Researcher: The target is the rod shape-determining protein MreB from Gammaproteobacteria, possibly just one domain of it: MFNQHVLYVTINKDHITIDNFDANKQEVITGAFSNARLAIAHFQTCEAQLKEAISRVQSKSLLQSLTLVMHQQVLNDGGLCEIEERILLELGLGAGASKVFIWQGEPLTSELIKQKIYEKGQS
The starting binder is a nanobody, numbered sequentially along its chain: EVQLVESGGGLVQPGGSLRLSCTASGMVRNIKLMGWYRQAPGNQRELAATIADRLIPFYADSVKGRFTISRDKNTVYLQMNSLKPEDTAVYYCHLLLRITRYEFEAYWGQGTQVTVSS

In silico complex, binder last:
């Protein structure tokens, strides 16, 4: 809403990074949630770890809405398919986001997040 | 403004059935997902069932085969059969709207209690 808190989530094989650039904090998830075809093959395991990591990196505020920028960086030739998009959205919802952005392209820096470049969806 | 109103919760014996409903009203356009999350005491909120804009359901393993999600326009239903004590939770309706091609907004209901107890 008006007081949004943005976390940048990058998804790689068995490796997810969550960046809180405003607080200069990062959490990293490693685990066996990917397989050869899908970046997220084990949804409930990934969701549980993501929720825990977000609780540790998120700046705590009773009224601040959580925005997640979801960036799958592997297994994305030709863009994300509908199933991949849905899984990222379900992860964002499960992690408690009130707003989710899907980003494709170059990694976002702190400055690009401040400029809300993720609203463009791709680079 | 978007509002979600849940109904259908209650107390039921093990093996029984309940049907939840949730209606979205207000500025509701471009529904991407509707569904149900649940939260048992002391636990984190977890997915139970969702249904996508093309009416494709997705179920948690713990409810598969016992719960059926369906959608009619802006109303989502959850038919819960063969209820077990571990299904006891507050069930939250959720809605995800597509705002742009790349931007999505989530909305949640206030929850309805389901209690499965002898």
């Amino acid at each position: 809403m008006f007081n949004q808190h943005v976390l940048y989530v990058t998804i790689n094989k068995d490796h997810i990074t969550i960046d809180n650039f405003d607080a200069n904090k990062q959490e990293v998830i490693t685990g066996a949630f990917s397989n050869a075809r899908l970046a997220i093959a084990h949804f409930q395991t990934c969701e549980a770890q993501l929720k825990e990591a977000i609780s540790r990196v998120q700046s705590k505020s009773l009224l601040q809405s959580l925005t997640l920028v979801m960036h799958q960086q592997v297994l994305n030739d030709g863009g994300l398919c509908e199933i991949e998009e849905r899984i990222l959205l379900e992860l964002g919802l499960g992690a408690g986001a009130s707003k989710v952005f899907i980003w494709q392209g170059e990694p976002l820096t702190s400055e690009l997040i401040k400029q809300k470049i993720y609203e463009k969806g791709q680079s | 403004e978007v509002q979600l109103v849940e109904s259908g919760g209650g107390l039921v014996q093990p093996g029984g059935s309940l049907r939840l409903s949730c209606t979205a009203s207000g500025m509701v356009r471009n529904i991407k997902l509707m569904g149900w999350y649940r939260q048992a005491p002391g636990n984190q909120r977890e997915l139970a069932a969702t249904i996508a804009d093309r009416l494709i359901p997705f179920y948690a393993d713990s409810v598969k085969g016992r719960f059926t999600i369906s959608r009619d326009k802006n109303t989502v239903y959850l038919q819960m059969n063969s209820l077990k004590p571990e299904d006891t939770a507050v069930y939250y309706c959720h809605l995800l709207l597509r705002i742009t091609r790349y931007e999505f907004e989530a909305y949640w209901g206030q929850g309805t209690q389901v209690t499965v107890s002898s």
Where does it sit?

Modeller: Mostly on a target helix carrying Glu82, Glu85, Arg86, Leu89, Glu90 and Leu93, and on the neighbouring strand from Lys99 to Ile102. The binder's CDR1 and CDR2 loops lie over the helix, while CDR3 reaches both helix and strand. Nothing here is measured in a lab: the structures are predicted, and each effect is called from the interface score of a structure prediction model.

Researcher: Take R101K, in CDR3. Arg101 only skirts the target's Glu85. Which is predicted to bind more tightly, this variant or the starting design?

Modeller: The R101K variant, by prediction, so it becomes the current lead. Lys101 still only skirts Glu85, and the binder's Tyr37 gains a side-chain hydrogen bond to the backbone of Gly94. The mutation keeps the positive charge, and its own contacts don't explain the gain.

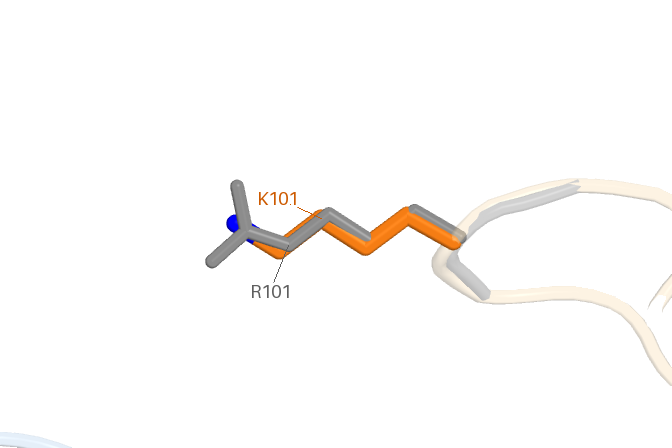
R101K in close-up, with the old side chain gray and the new one orange; no target residue is close enough to be drawn in blue. Throughout, dashed lines are the polar contacts of just the one model drawn; some don't hold up in repeat predictions, and the text doesn't count them.

Researcher: Next, P57Y and F58H together, in CDR2. Pro57 sits at the edge of Arg86, and Phe58 packs against Phe43 and Glu90. Real talk, is the pair bad news for binding?

Modeller: Yes, predicted binding suffers badly, and the current lead stays. Tyr57 remains at the edge of Arg86. His58 keeps Phe43 and hydrogen-bonds to Glu90, but Leu33 loses its packing on Glu90 and Leu96 its packing on Leu93. Swapping a greasy side chain for a polar one at 58 may hurt, though the pair can't be separated.

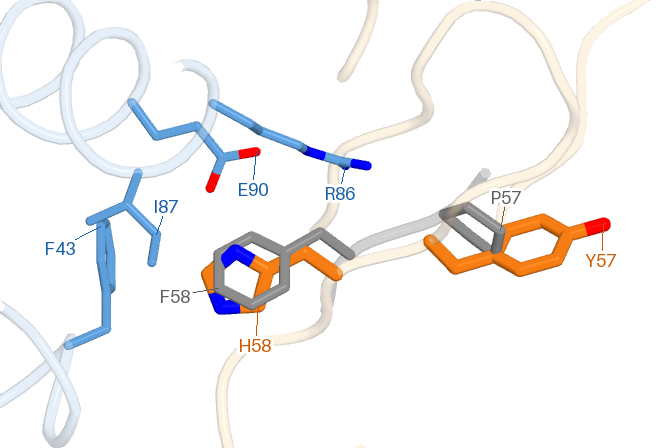
P57Y and F58H beside target residues Phe43, Arg86, Ile87 and Glu90.

Researcher: What about E103T? In CDR3, Glu103 packs on Lys99 and Phe101 and forms a salt bridge with Lys99. Would threonine strengthen the grip?

Modeller: No, the model expects a much weaker grip, so the lead is unchanged. Thr103 can't be placed with confidence, so there are no new contacts to read. Probably the loss of negative charge beside Lys99 matters.

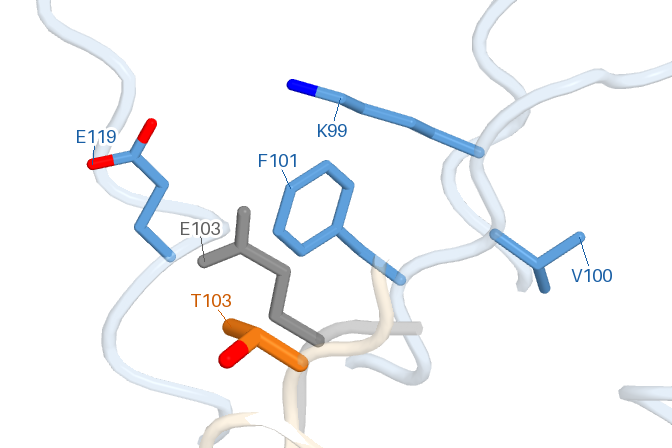
E103T beside target residues Lys99, Val100, Phe101 and Glu119.

Researcher: Now P57R alone, again at that CDR2 position on the edge of Arg86. What verdict would you give it?

Modeller: Unfavourable: predicted binding goes down, and the lead holds. Arg57 gets no closer to Arg86 than proline does. Elsewhere, Tyr37 trades its bonds to the backbone of Glu90 and Gly94 for one to Glu47, and Glu105 gains a salt bridge with Lys99. A second positive charge near Arg86 is a plausible cost.

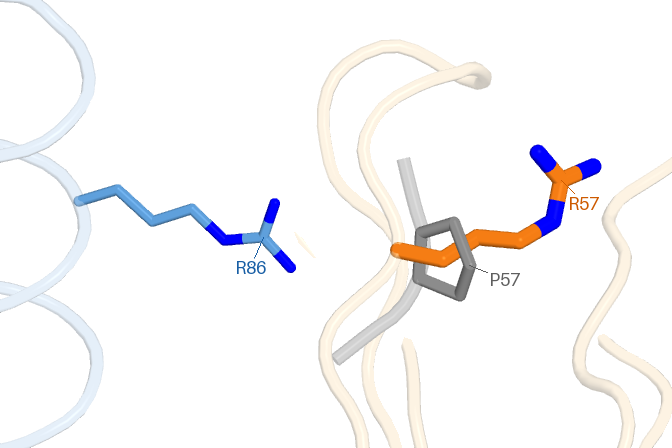
P57R beside target residue Arg86.

Researcher: Then K32S in CDR1. Lys32 makes a salt bridge with Glu85 and packs on Leu89. Which comes out tighter, the variant or the current lead?

Modeller: The current lead, according to the prediction, and it stays in place. Ser32 only grazes Leu89 and has no partner in Glu85. The likely reason is simple: serine is short and uncharged, so the salt bridge is gone.

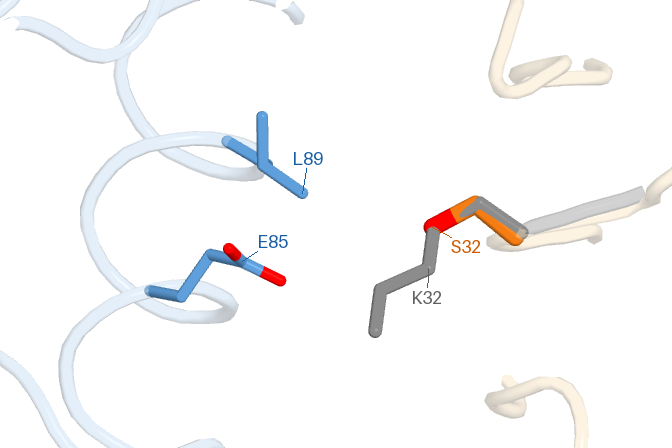
K32S beside target residues Glu85 and Leu89.

Researcher: L96Y is in CDR3, where Leu96 packs on Leu89 and Leu93. Is a tyrosine there bad news?

Modeller: Yes, binding is predicted to suffer, so leucine stays. Yet Tyr96 makes more contacts: it packs on Leu89, Leu93 and Val100 and hydrogen-bonds to the backbone of both leucines. The contacts listed don't explain the drop; perhaps the larger, more polar ring fits this greasy patch less comfortably.

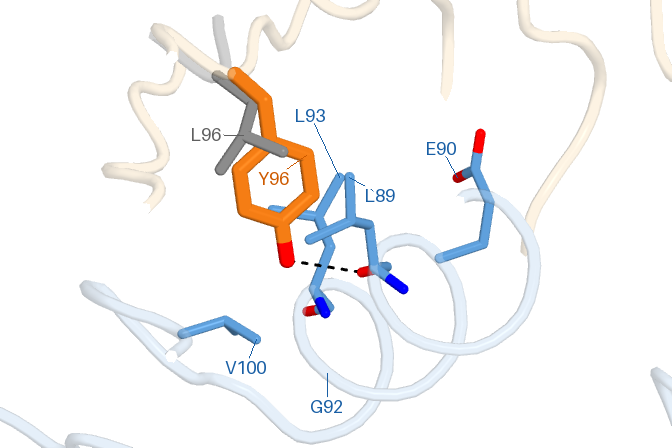
L96Y beside target residues Leu89, Glu90, Gly92, Leu93 and Val100.

Researcher: Back in CDR2, consider F58L on its own. Phe58 packs on Phe43 and Glu90. Would leucine strengthen how the binder holds the target?

Modeller: Yes, the prediction is stronger binding, and F58L joins R101K in the current lead. Leu58 packs on Arg86 and Glu90 instead of Phe43. Nearby, Leu55 now packs on Arg86, while Tyr37 bonds to Glu47. A smaller side chain that is still greasy may simply fit better here.

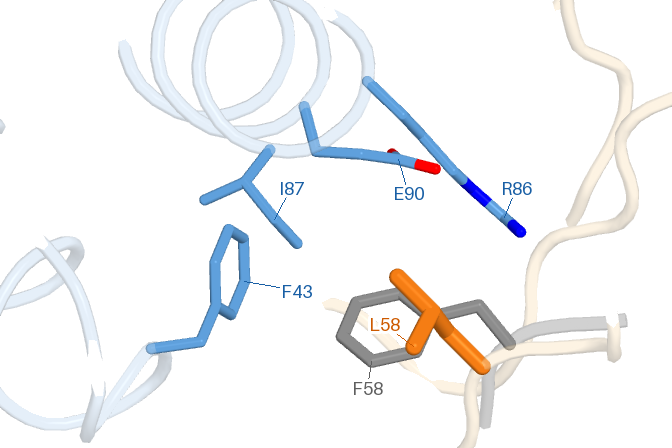
F58L beside target residues Phe43, Arg86, Ile87 and Glu90.

Researcher: What verdict for R29K? Arg29 is in CDR1 and has no steady contact with the target.

Modeller: Neutral: predicted binding is about flat, and the mutation isn't carried forward. Lys29 has no steady contact either. The charge is kept and the residue sits away from the interface, which fits the lack of effect.

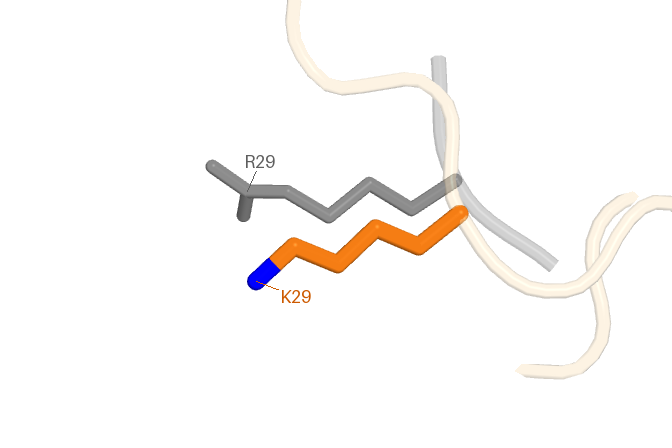
R29K in close-up; no target residue is close enough to be drawn.

Researcher: Now L58Y, starting from the leucine that packs on Arg86 and Glu90. Does the variant or the current lead bind more tightly?

Modeller: The current lead, by a wide predicted margin, so Leu58 stays. Tyr58 has no confident placement. Tyrosine brings both a bigger ring and a polar hydroxyl, and either could disturb a spot where leucine fits.

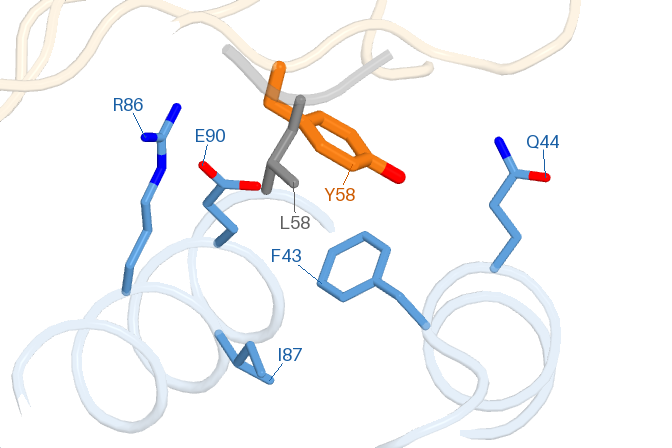
L58Y beside target residues Phe43, Gln44, Arg86, Ile87 and Glu90.

Researcher: Y102K, then. In CDR3, Tyr102 packs on Lys120 and Gly121, and its backbone pairs with that of Ile102. Is lysine good news or bad?

Modeller: Bad news: a large predicted loss, and the lead stands. Lys102 keeps the backbone pairing and the packing on Gly121, but no longer packs on Lys120. Putting a positive charge near Lys120, in place of an aromatic ring, probably costs binding.

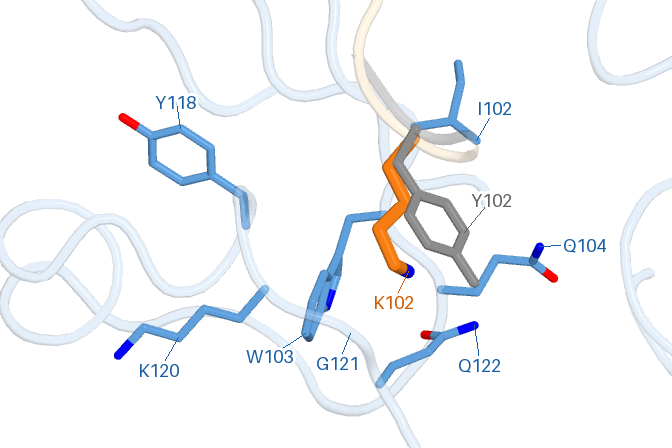
Y102K beside target residues Ile102, Trp103, Gln104, Tyr118, Lys120, Gly121 and Gln122.

Researcher: R98F is also in CDR3, where Arg98 forms a salt bridge with Glu85. Would phenylalanine strengthen the grip?

Modeller: No, it is predicted to weaken the grip greatly, so arginine stays. Phe98 makes no steady contact with the target. Leu33 also loses Arg86, and Leu58 loses Glu90. An uncharged ring can't replace the salt bridge to Glu85.

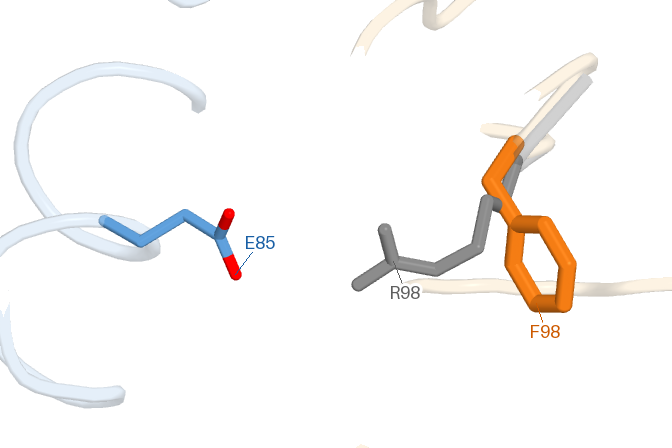
R98F beside target residue Glu85.

Researcher: And E105Q? Glu105, in CDR3, packs on Lys99 and forms a salt bridge with it. What's the verdict?

Modeller: Neutral: the model sees binding as roughly level, and the lead keeps Glu105. Gln105 hydrogen-bonds to Lys99 and to the backbone of Ser98. Those polar contacts may make up for the lost charge pair.

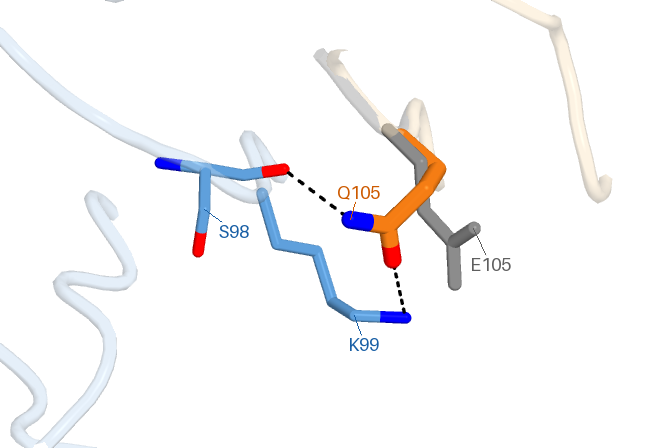
E105Q beside target residues Ser98 and Lys99.

Researcher: Next door is F104M. Phe104 packs on Leu89, and its backbone pairs with that of Val100. Which binds more tightly, the methionine variant or the current lead?

Modeller: The current lead, and the predicted gap is large, so Phe104 remains. Met104 has no confident placement. Methionine is greasy but not aromatic, so the flat ring itself may be what matters.

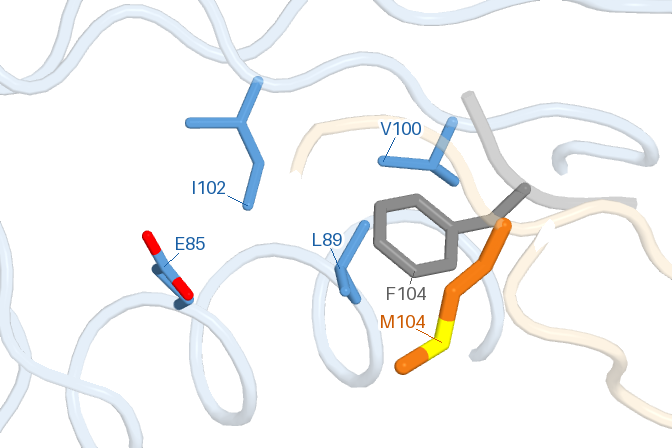
F104M beside target residues Glu85, Leu89, Val100 and Ile102.

Researcher: At position 98 again, R98Y replaces the arginine that bridges to Glu85. Real talk, is it bad news?

Modeller: It is: predicted binding falls steeply, and the lead is unchanged. Tyr98 finds no steady contact, and Leu33 and Leu58 lose the same packing as with R98F. Tyrosine's hydroxyl doesn't rescue the position, so the positive charge looks like the key feature.

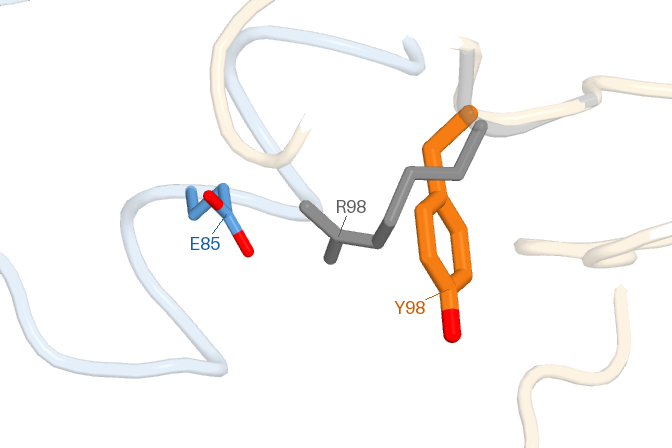
R98Y beside target residue Glu85.

Researcher: L33R and F104L come together. Leu33, in CDR1, packs on Arg86 and Glu90; Phe104 packs on Leu89 and pairs with Val100 through its backbone. Would the two strengthen binding?

Modeller: No, the prediction is far weaker binding, and neither is kept. Neither new residue is placed with confidence. Arg33 would bring positive charge towards Arg86, and Leu104 lacks the aromatic ring, but the shares can't be divided.

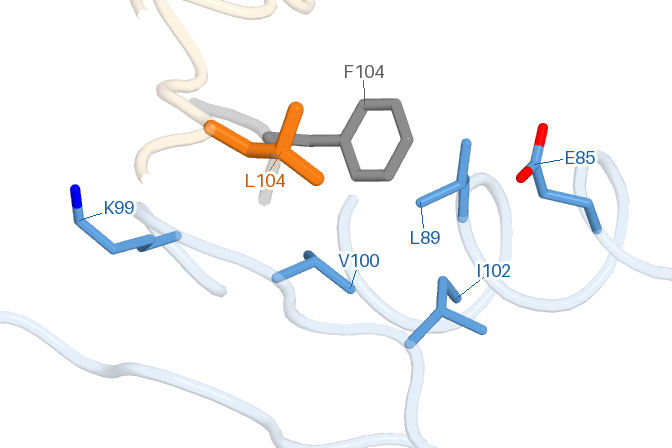
F104L, laid onto the earlier design's pose, beside target residues Glu85, Leu89, Lys99, Val100 and Ile102.

Researcher: Another pair: A52D in CDR2, where Ala52 packs on Arg86, and E105W in CDR3, where Glu105 packs on and bridges to Lys99. Your verdict?

Modeller: Favourable: predicted binding rises by a large step, and both mutations enter the current lead. Asp52 still packs on Arg86 and adds a salt bridge to it. Trp105 packs on Lys99 without a charge pair, while Glu103 loses its contacts with Lys99. Opposite charges at 52 and Arg86 offer a likely reason, but neither mutation is tested alone, so the credit stays shared.

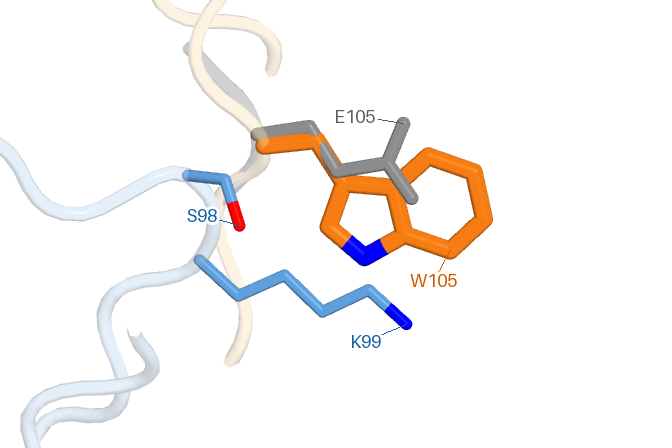
E105W beside target residues Ser98 and Lys99.

Researcher: Now T50K with I56Y, both in CDR2. Thr50 hydrogen-bonds to Arg86 and Glu90, and Ile56 bonds to Arg86 through its backbone. Does this variant or the current lead bind more tightly?

Modeller: The current lead, with a large predicted advantage. Lys50 forms a salt bridge with Glu90 but sits close to the like-charged Arg86, and Tyr56 has no steady contact. The whole pose shifts, and Lys32 loses both Glu85 and Leu89. Repulsion from Arg86 may contribute, though the two mutations can't be told apart.

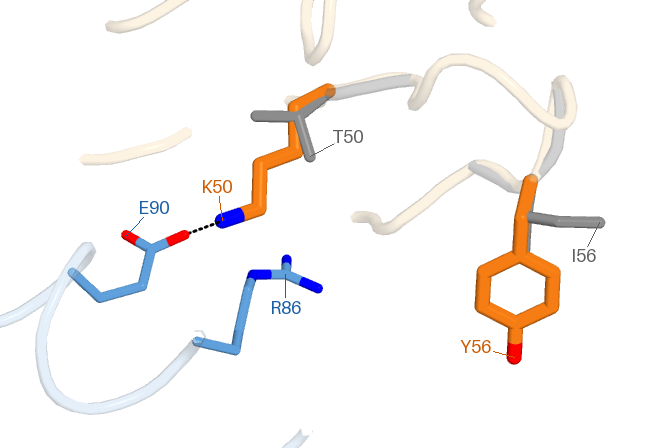
T50K and I56Y beside target residues Arg86 and Glu90, with the old binder laid onto the new pose.

Researcher: What about E103D? In the current lead, Glu103 packs on Phe101 and lies near the like-charged Glu119. Is the shorter acid good or bad news?

Modeller: Bad news, with a large predicted drop, so glutamate stays. Asp103 still packs on Phe101 and is no longer close to Glu119, while Leu33 loses Leu89. These contacts don't account for so big a loss; the shorter side chain may simply suit the spot less well.

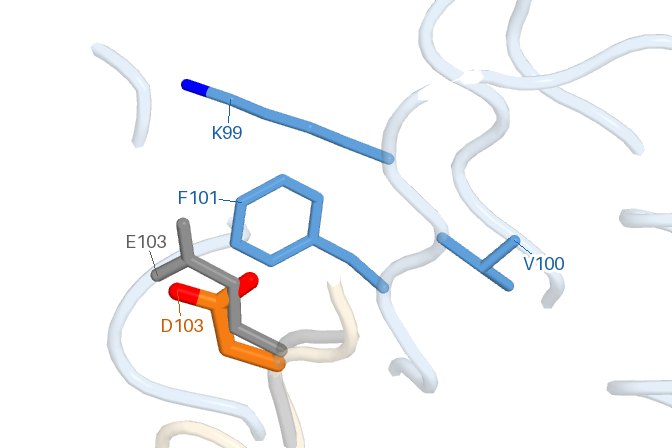
E103D beside target residues Lys99, Val100 and Phe101.

Researcher: So which design is the overall best?

Modeller: The one carrying A52D, F58L, R101K and E105W, predicted to bind far better than the start: EVQLVESGGGLVQPGGSLRLSCTASGMVRNIKLMGWYRQAPGNQRELAATIDDRLIPLYADSVKGRFTISRDKNTVYLQMNSLKPEDTAVYYCHLLLRITKYEFWAYWGQGTQVTVSS

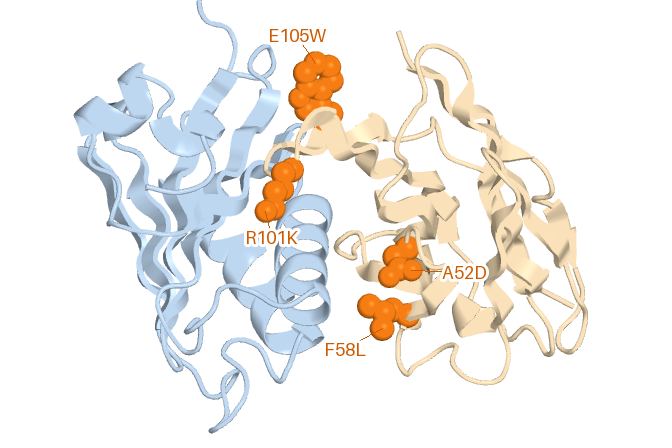
The whole final complex, with the target pale blue, the binder pale orange, and the side chains that differ from the start shown as orange spheres.

Researcher: What does this target want from a binder, then?

Modeller: The predictions favor matching its charges first. Glu85 calls for positive side chains at binder positions 32 and 98; serine at 32 and either aromatic at 98 lose out. Arg86 seems to welcome an acid at 52, though that gain is shared with Trp105. Extra positive charge near Arg86 is best avoided: arginine at 57 does worse alone, and lysine at 50 and arginine at 33 appear only in losing pairs.

The greasy contacts are selective about shape. Leucine is favored at 96 over tyrosine, and at 58 over phenylalanine and, more strongly, tyrosine. Position 104 favors phenylalanine: methionine fails alone, leucine only alongside L33R. Along the strand, keep Tyr102 rather than lysine, and Glu103 rather than threonine or even aspartate. Position 105 is more forgiving, since glutamine is neutral and tryptophan belongs to the winning pair. Position 101 favors lysine over arginine, for reasons the contacts leave open, and 29 hardly matters between those same two residues. Whether any of these designs really binds remains unknown.